# Nanobody design against probable cold shock protein A

Target, probable cold shock protein A from Mycobacteriales: MAQGTVKWFNAEKGFGFIAPDDGSSDVFVHYSEIQGSGFRTLEENQKVEFEIGEGAKGPQAQNVTAL

Starting nanobody, numbered sequentially along its chain: QVQLQESGGGLVQAGGSLRLSCAASGHLSDDAAMGWFRQAPGKEREFVGAIIFIRDYKSYADSVKDRFTISRDNAKNTVYLEMNNLKPEDTAVYYCAAMAEFYGTIYEPEEYDYWGQGTQVTVSS

A model of the two together, with the target as the first chain:
């Protein structure tokens, strides 16, 4: 599990980037990985917890939860 | 369907600067991305930096992020790599690359649809 901050998220395209707290490279996030019962989106500067996994097109954030 | 042409490479002294250009002929949508990779002799091709046209989001390799800057001319379908404080280890062939539609990662060469022929940058001590 890693923590980070949403750098930006484009709700129309359904993706964005998370800046990890440890200073490593920004990680792509797709809306389908956002956990919760409501609207699957993220806000700029939102704190999140996530896993880094291998997606079909390289490393992606998985199981993203707002903190 | 898209062709990329790099220019601006050459020989420069350590501590110097160069500006590379990459002009795209053909159509790249607002969903595209363009990036720079480099390859030194005997090494694998390495990500340098990229710009995603959505939000003009820029990302850089850690080794260059305080020295290199990517910009885009929104009128000319052209991306620039401004390289400052150059070091001998920056010596490489620099390649421009483009994705017709960005999705996933910008870091992997395999995700880019179009490539230029490369331009040599040589940094002497």
């Amino acid at each position: 599990m890693a923590q980070g901050t949403v750098k930006w998220f484009n709700a129309e395209k359904g993706f964005g980037f998370i800046a990890p707290d440890d200073g490593s490279s920004d990680v792509f996030v797709h809306y389908s990985e956002i956990q919760g019962s409501g609207f699957r989106t993220l806000e700029e500067n939102q704190k999140v917890e996530f896993e880094i996994g291998e997606g079909a097109k390289g490393p992606q954030a998985q199981n993203v939860t707002a903190l | 369907q898209v062709q990329l042409q790099e220019s601006g490479g050459g020989l420069v002294q350590a501590g110097g600067s160069l500006r590379l250009s990459c002009a795209a002929s053909g159509h790249l949508s607002d969903d595209a991305a363009m990036g720079w990779f480099r390859q030194a002799p005997g090494k694998e091709r390495e990500f340098v930096g990229a710009i995603i046209f959505i939000r003009d989001y820029k990302s850089y390799a850690d080794s260059v992020k305080d020295r290199f800057t990517i910009s885009r001319d929104n009128a000319k379908n052209t991306v620039y790599l401004e390289m400052n404080n150059l070091k001998p280890e920056d010596t490489a062939v620099y390649y421009c690359a483009a994705m017709a539609e960005f999705y996933g990662t910008i870091y992997e060469p395999e995700e880019y649809d179009y490539w230029g022929q490369g331009t040599q940058v040589t940094v002497s001590s």

All structures here, and all verdicts on whether binding strengthens, weakens or holds, are computed rather than measured.

## 1. What does E111N do?

The starting design is the first template, the design against which a variant is compared. It has no reliable placement on the target, so the contacts of its CDR3 residue Glu111 are unknown.

Result: The variant ranks about level and is not kept. Exchanging the acid for a neutral amide leaves the placement uncertain, with no contacts to interpret.

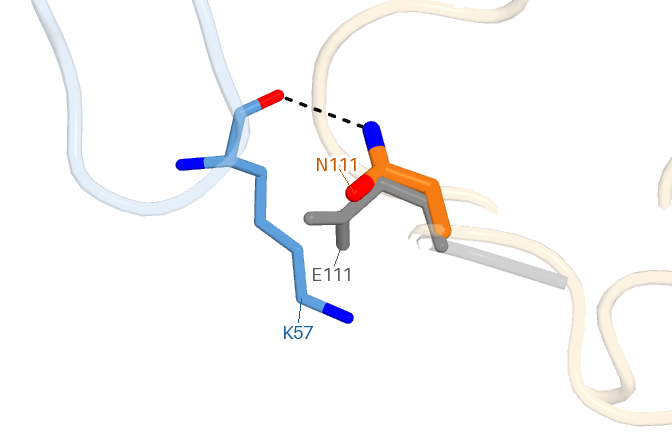
E111N and target Lys57, with the old side chain in gray, the new one in orange and the target in blue. Dashes in these pictures mark polar contacts in a single prediction; some don't hold up in repeat predictions, and the text doesn't count them.

## 2. What do R55N, G104Q and E108R do together?

The binder's Arg55 in CDR2 loses its charge, while in CDR3 Gly104 gains a side chain and Glu108 reverses charge. None has known contacts in the template.

Result: The variant ranks higher and becomes the template. It has a defined pose, with binder Asn55 against target Trp8. Binder Gln104 rests on target Phe28, Gly55 and Lys57 and hydrogen-bonds to the loop backbone at Ala56, Lys57 and Gly58. Binder Arg108 also bonds to the Lys57 backbone. Glutamine's amide both donates and accepts hydrogen bonds, which plausibly suits an exposed loop, but no single replacement can be credited.

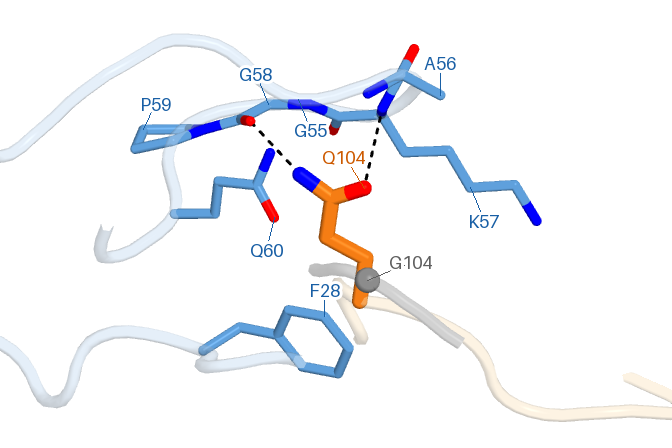
G104Q with target Phe28 and the stretch from Gly55 to Gln60.

## 3. How does D31G affect the design?

In the binder's CDR1, Asp31 forms a salt bridge with target Lys13. Glycine removes the side chain.

Result: Predicted binding is essentially unchanged, and the template keeps Asp31. The glycine only grazes target Lys13, but binder Glu101 now pairs with that lysine and binder Ile54 meets target Trp8. These contacts may offset the lost bridge.

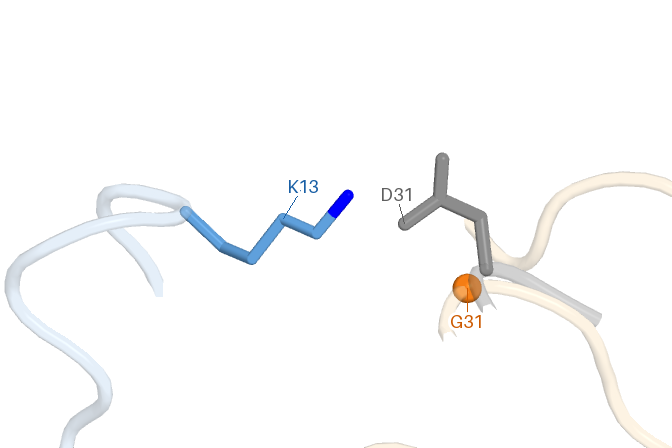
D31G beside target Lys13.

## 4. What follows from I52H, Y103N and R108K?

Binder Ile52 lies against target Phe17, and binder Tyr103 against target Phe28 and His30. The binder's Arg108 hydrogen-bonds to the backbone of target Lys57.

Result: This combination ranks far lower and is dropped. No dependable pose remains. Polar replacements at 52 and 103 may cover the target's aromatic rings poorly, though their effects cannot be separated from that of R108K.

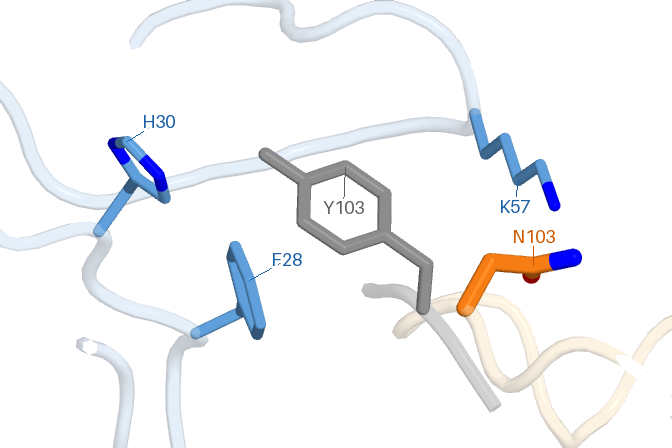
Y103N laid onto the template's pose, with target Phe28, His30 and Lys57.

## 5. What is the effect of I52L?

The binder's Ile52, in CDR2, touches target Phe17. Leucine is equally large but branches farther from the backbone.

Result: The replacement is predicted to improve binding and enters the template. Binder Leu52 contacts target Trp8 instead, while binder Ile54 loses its contact with target Phe15. Leucine's shape may fit the broad tryptophan ring well enough to outweigh those losses.

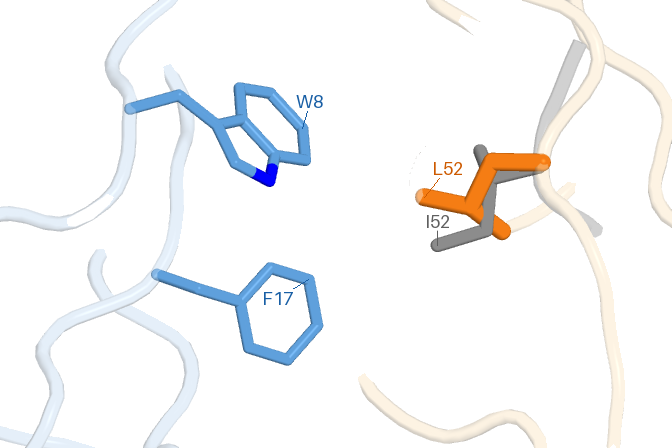
I52L with target Trp8 and Phe17.

## 6. How do I54S, Y103E and R108Q fare?

Binder Ile54 touches target Asn10 and Lys13, and binder Tyr103 covers target Phe28 and His30. Binder Arg108 still bonds to the target's Lys57 backbone.

Result: Binding is predicted to be severely impaired, so the template stands. The variant cannot be placed with confidence. Losing nonpolar surface and putting an acid beside target Phe28 are plausible costs, but neither is tested alone.

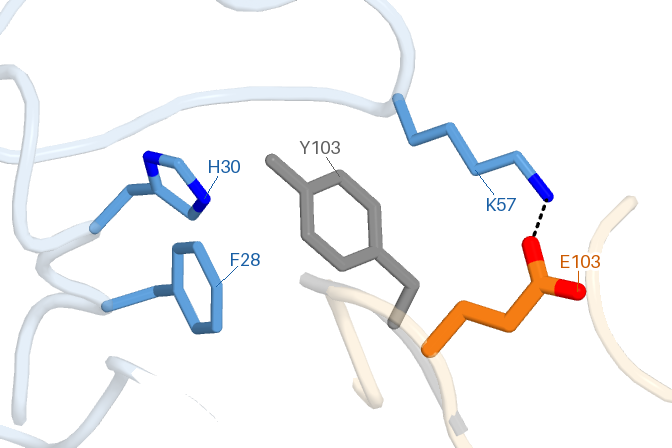
Y103E with target Phe28, His30 and Lys57.

## 7. What happens with I106L and E111N?

In the binder's CDR3, Ile106 has no persistent target contact. Glu111, in the same loop, lies against target Lys57 and forms a salt bridge with it.

Result: The pair ranks higher, and both replacements carry forward. Binder Leu106 likewise lacks a steady partner, while binder Asn111 stays against target Lys57 and hydrogen-bonds to its backbone. Binder Arg108 leaves that backbone for a salt bridge with target Glu54, and binder Thr105 loses contact with Lys57.

This exchange of partners may explain the gain, although I106L could contribute. E111N made no clear difference in variant 1, perhaps because there was no settled interface to refine.

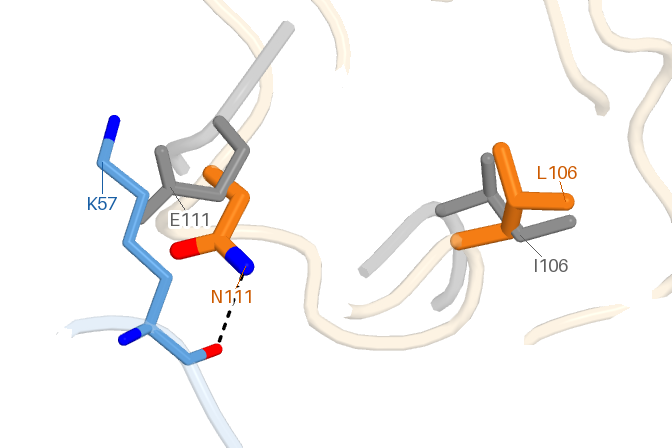
E111N and I106L with target Lys57.

## 8. What does L52V do?

Binder Leu52 rests on target Trp8. Valine is also nonpolar but has one carbon fewer.

Result: The variant falls far below the template, and Leu52 stays. The pose becomes uncertain. Isoleucine and leucine each reach an aromatic ring of the target from here, so valine may simply be too short.

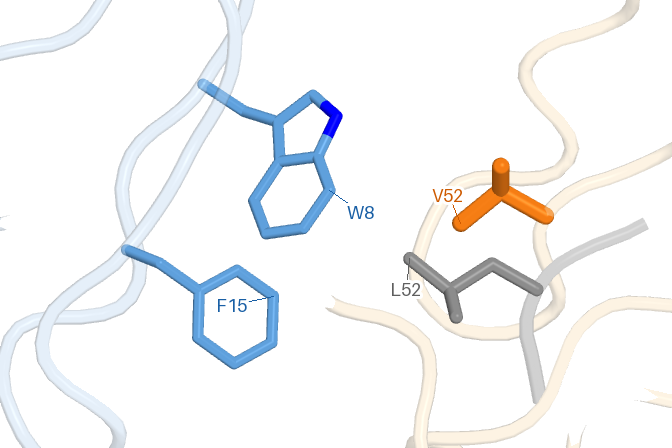
L52V with target Trp8 and Phe15.

## 9. What comes of Y57L and Y107V?

The binder's Tyr57, in CDR2, contacts target Lys7, Trp8, Phe17 and Asp26, and hydrogen-bonds to Asp26. Its Tyr107, in CDR3, touches target Pro59.

Result: Together these replacements are predicted to impair binding greatly, and neither is kept. No reliable pose emerges. Leucine lacks the ring and hydroxyl of binder Tyr57, a likely cost, though Y107V may share the responsibility.

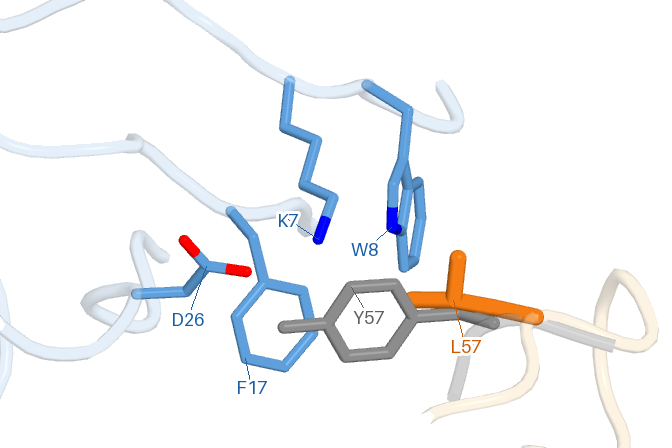
Y57L with target Lys7, Trp8, Phe17 and Asp26.

## 10. How does Y107G fare?

Binder Tyr107 sits against target Pro59. Glycine removes the side chain and allows more backbone conformations.

Result: The variant ranks higher and is the new template. Binder Gly107 has no lasting target contact, but binder Gln104 now also presses against target Gly58. Less bulk or more flexibility may help CDR3 settle onto the target loop. That the tyrosine is dispensable casts suspicion on Y57L in variant 9, although valine at 107 need not behave like glycine.

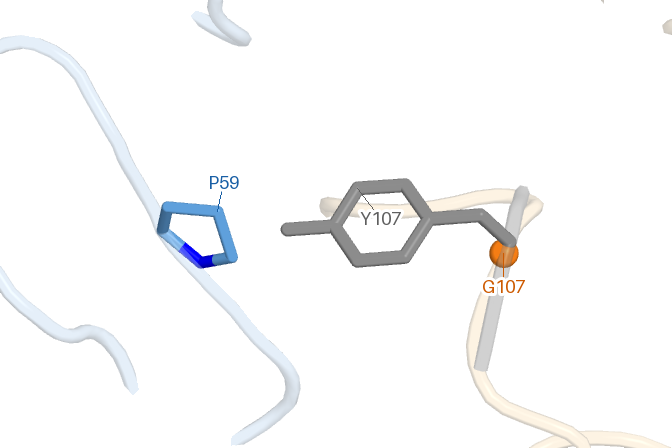
Y107G beside target Pro59.

## 11. What is the effect of Q104D?

Binder Gln104 nestles against target Phe28, Gly55, Lys57 and Gly58. It hydrogen-bonds to target Gln60 and to the backbone from Ala56 to Gly58. Aspartate is shorter and negatively charged.

Result: The replacement ranks much lower and is discarded. Binder Asp104 still touches target Phe28 and Lys57 but hydrogen-bonds only to the Lys57 backbone. Binder Asn55 and Tyr103 lose target Trp8 and Phe28, respectively.

New contacts join binder Asp62, Lys65 and Leu106 to target Ser25, Gly23 and Phe17, in that order, suggesting a shifted pose. Aspartate probably lacks the reach and the hydrogen-bond donor this site favors.

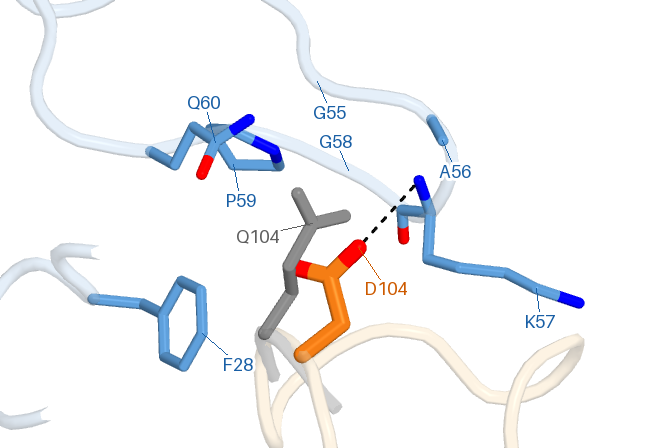
Q104D with target Phe28 and Gly55 through Gln60.

## 12. What is the effect of Q104L?

The binder's Gln104 both packs against the target loop and hydrogen-bonds to it. Leucine offers similar bulk without a polar group.

Result: A large loss of binding is predicted, and Gln104 remains. The leucine touches target Phe28, Lys57 and Gln60 but forms no hydrogen bonds with them, and binder Tyr103 loses Phe28. Filling the space is apparently not enough.

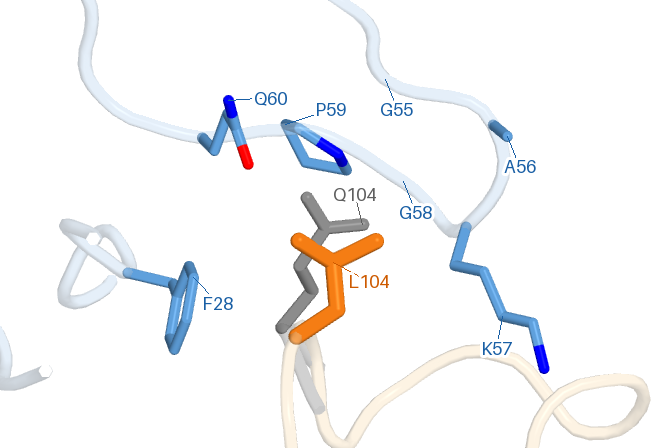
Q104L with target Phe28 and Gly55 through Gln60.

## 13. What does R108S do?

Binder Arg108 forms a salt bridge with target Glu54. Serine is short and neutral.

Result: This variant ranks lower and is set aside. The serine only brushes target Lys57, and the missing charge pair is the likely cost.

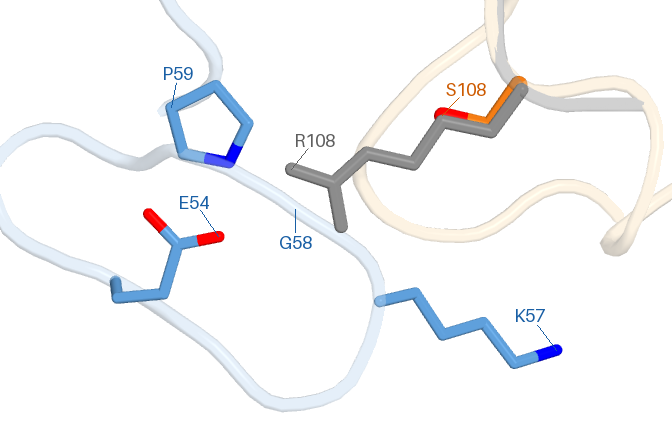
R108S with target Glu54, Lys57, Gly58 and Pro59.

## 14. What follows from F102W, Q104W and N111Q?

Each replacement enlarges a CDR3 side chain. Binder Phe102 lies on target Phe15, Phe17 and Phe28, while binder Gln104 and Asn111 hydrogen-bond to the target loop around Lys57.

Result: The template is retained, as the variant ranks far lower. It has no trustworthy pose. The larger side chains may crowd the interface, and tryptophan lacks glutamine's amide, but the individual effects are unresolved.

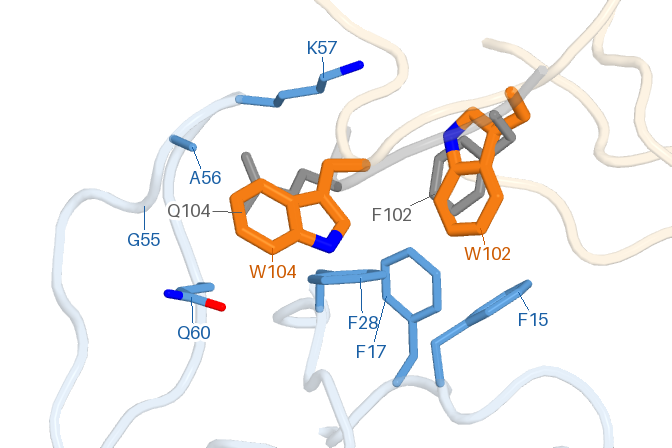
Q104W and F102W with target residues including Phe15, Phe17, Phe28 and Lys57.

## 15. How do I54V, F102L and Y103I fare?

Binder Ile54 now touches target Lys13. Binder Phe102 covers the target's phenylalanine cluster, and its neighbor Tyr103 meets target Phe28 and Lys57. All the replacements are smaller and aliphatic.

Result: Predicted binding is sharply impaired, and none is adopted. The binder's placement is again uncertain. Flat rings may suit this aromatic surface better than branched chains do, although the shortening at 54 could also matter.

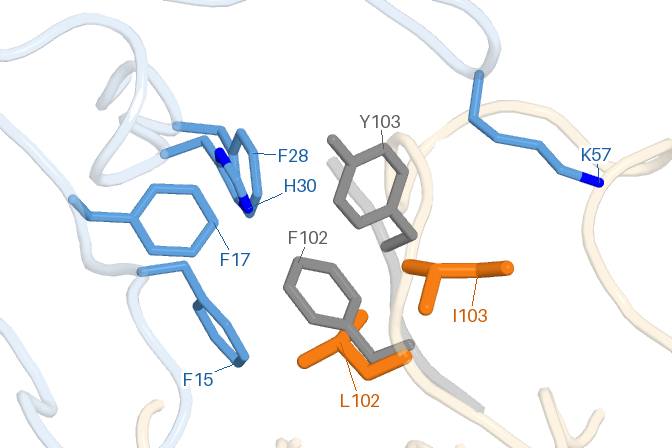
F102L and Y103I laid onto the template's pose, with target Phe15, Phe17, Phe28, His30 and Lys57.

## 16. What happens with D31W?

Binder Asp31 pairs with target Lys13. Tryptophan puts a large, neutral ring system in its place.

Result: The variant ranks far lower and is not carried forward. It yields no convincing pose. Since glycine was tolerated here in an earlier template, bulk is a likelier cause than the lost salt bridge alone.

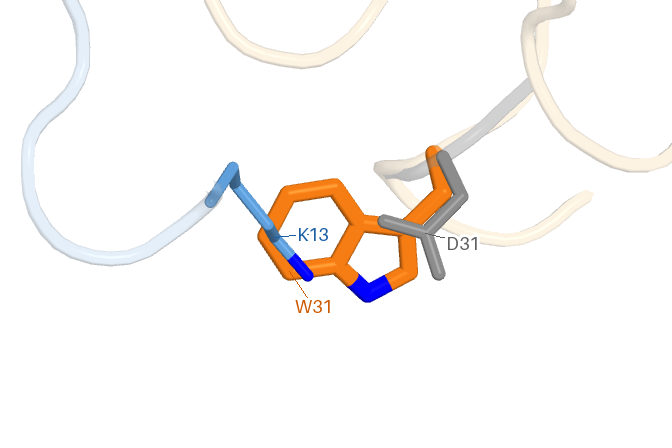
D31W laid onto the template's pose, beside target Lys13.

## 17. How does R108V affect the design?

The binder's Arg108 reaches target Glu54 with its positive charge. Valine is short, branched and nonpolar.

Result: Valine is predicted to impair binding heavily, so Arg108 stays. The new residue scarcely meets target Lys57, and binder Gln104 no longer packs against target Gly58. Serine also loses the salt bridge but costs less, suggesting that valine additionally disturbs how CDR3 sits.

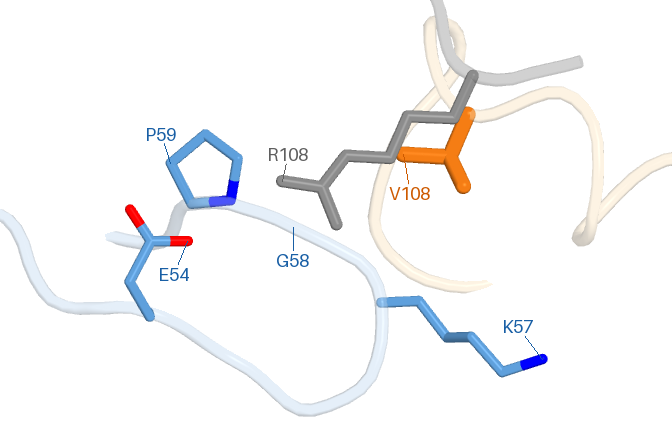
R108V with target Glu54, Lys57, Gly58 and Pro59.

## 18. What do N55G and Q104G do together?

Binder Asn55 rests on target Trp8, and binder Gln104 engages target Phe28, Gln60 and the loop around Lys57. Both lose their side chains.

Result: The pair ranks far below the template and is rejected. Binder Gly55 hardly reaches target Trp8, and binder Gly104 only skims target Phe17, Phe28 and Lys57. Binder Tyr103 gains contact with target His30, and binder Thr105 hydrogen-bonds to the target backbone at Lys57 and Pro59, apparently without compensating. Variants 11 and 12 point to the loss of Gln104 as a major cost, though N55G may add to it.

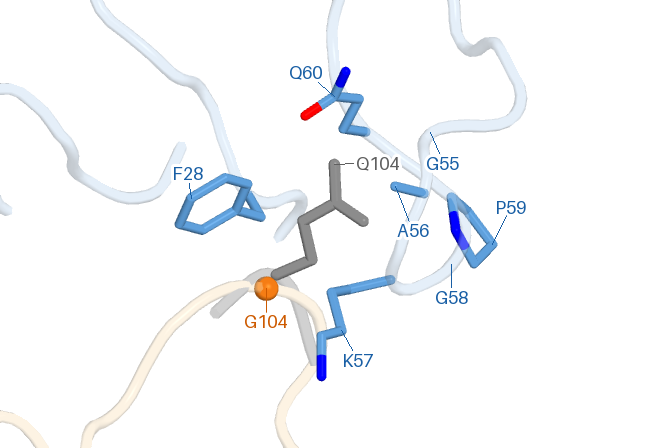
Q104G with target Phe28 and Gly55 through Gln60.

## The best design and what the target favors

Variant 10 is the best overall and ranks far higher than the start. It carries I52L, R55N, G104Q, I106L, Y107G, E108R and E111N.

Final sequence: QVQLQESGGGLVQAGGSLRLSCAASGHLSDDAAMGWFRQAPGKEREFVGAILFINDYKSYADSVKDRFTISRDNAKNTVYLEMNNLKPEDTAVYYCAAMAEFYQTLGRPENYDYWGQGTQVTVSS

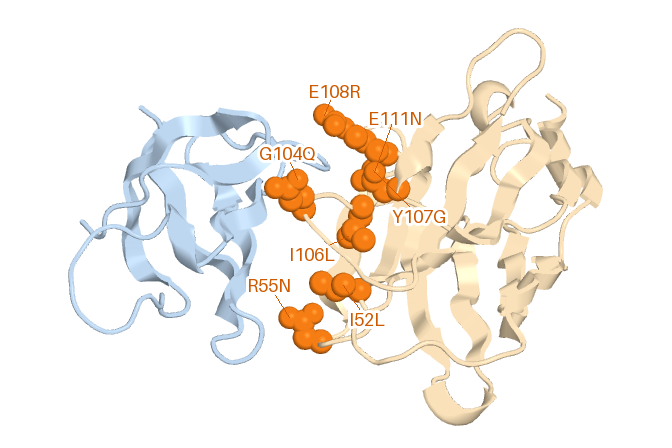
The final complex, with the target in pale blue, the binder in pale orange and the side chains that differ from the start as orange spheres.

The predictions favor a binder that covers the aromatic side chains on the target's strands. Rings at binder positions 102 and 103 meet the phenylalanine cluster, while binder Leu52, Asn55 and Tyr57 gather around target Trp8, with the tyrosine also bonding to target Asp26. Leucine at 52 is supported by single replacements, whereas the case for the others rests on contacts and combined changes.

At the target's Gly55 to Gly58 loop, the predictions favor amides that hydrogen-bond to backbone: most clearly binder Gln104, and less certainly Asn111. Nearby, they favor arginine at binder position 108 to pair with target Glu54, and glycine over tyrosine at 107. Binder Asp31 and Ile54 meet target Lys13, though the salt bridge from Asp31 appears replaceable.

The predictions argue against bulk at binder position 31, shortening at 52, replacing the glutamine at 104 and using short neutral residues at 108. They also disfavor every tested combination that removes the ring at 57, 102 or 103.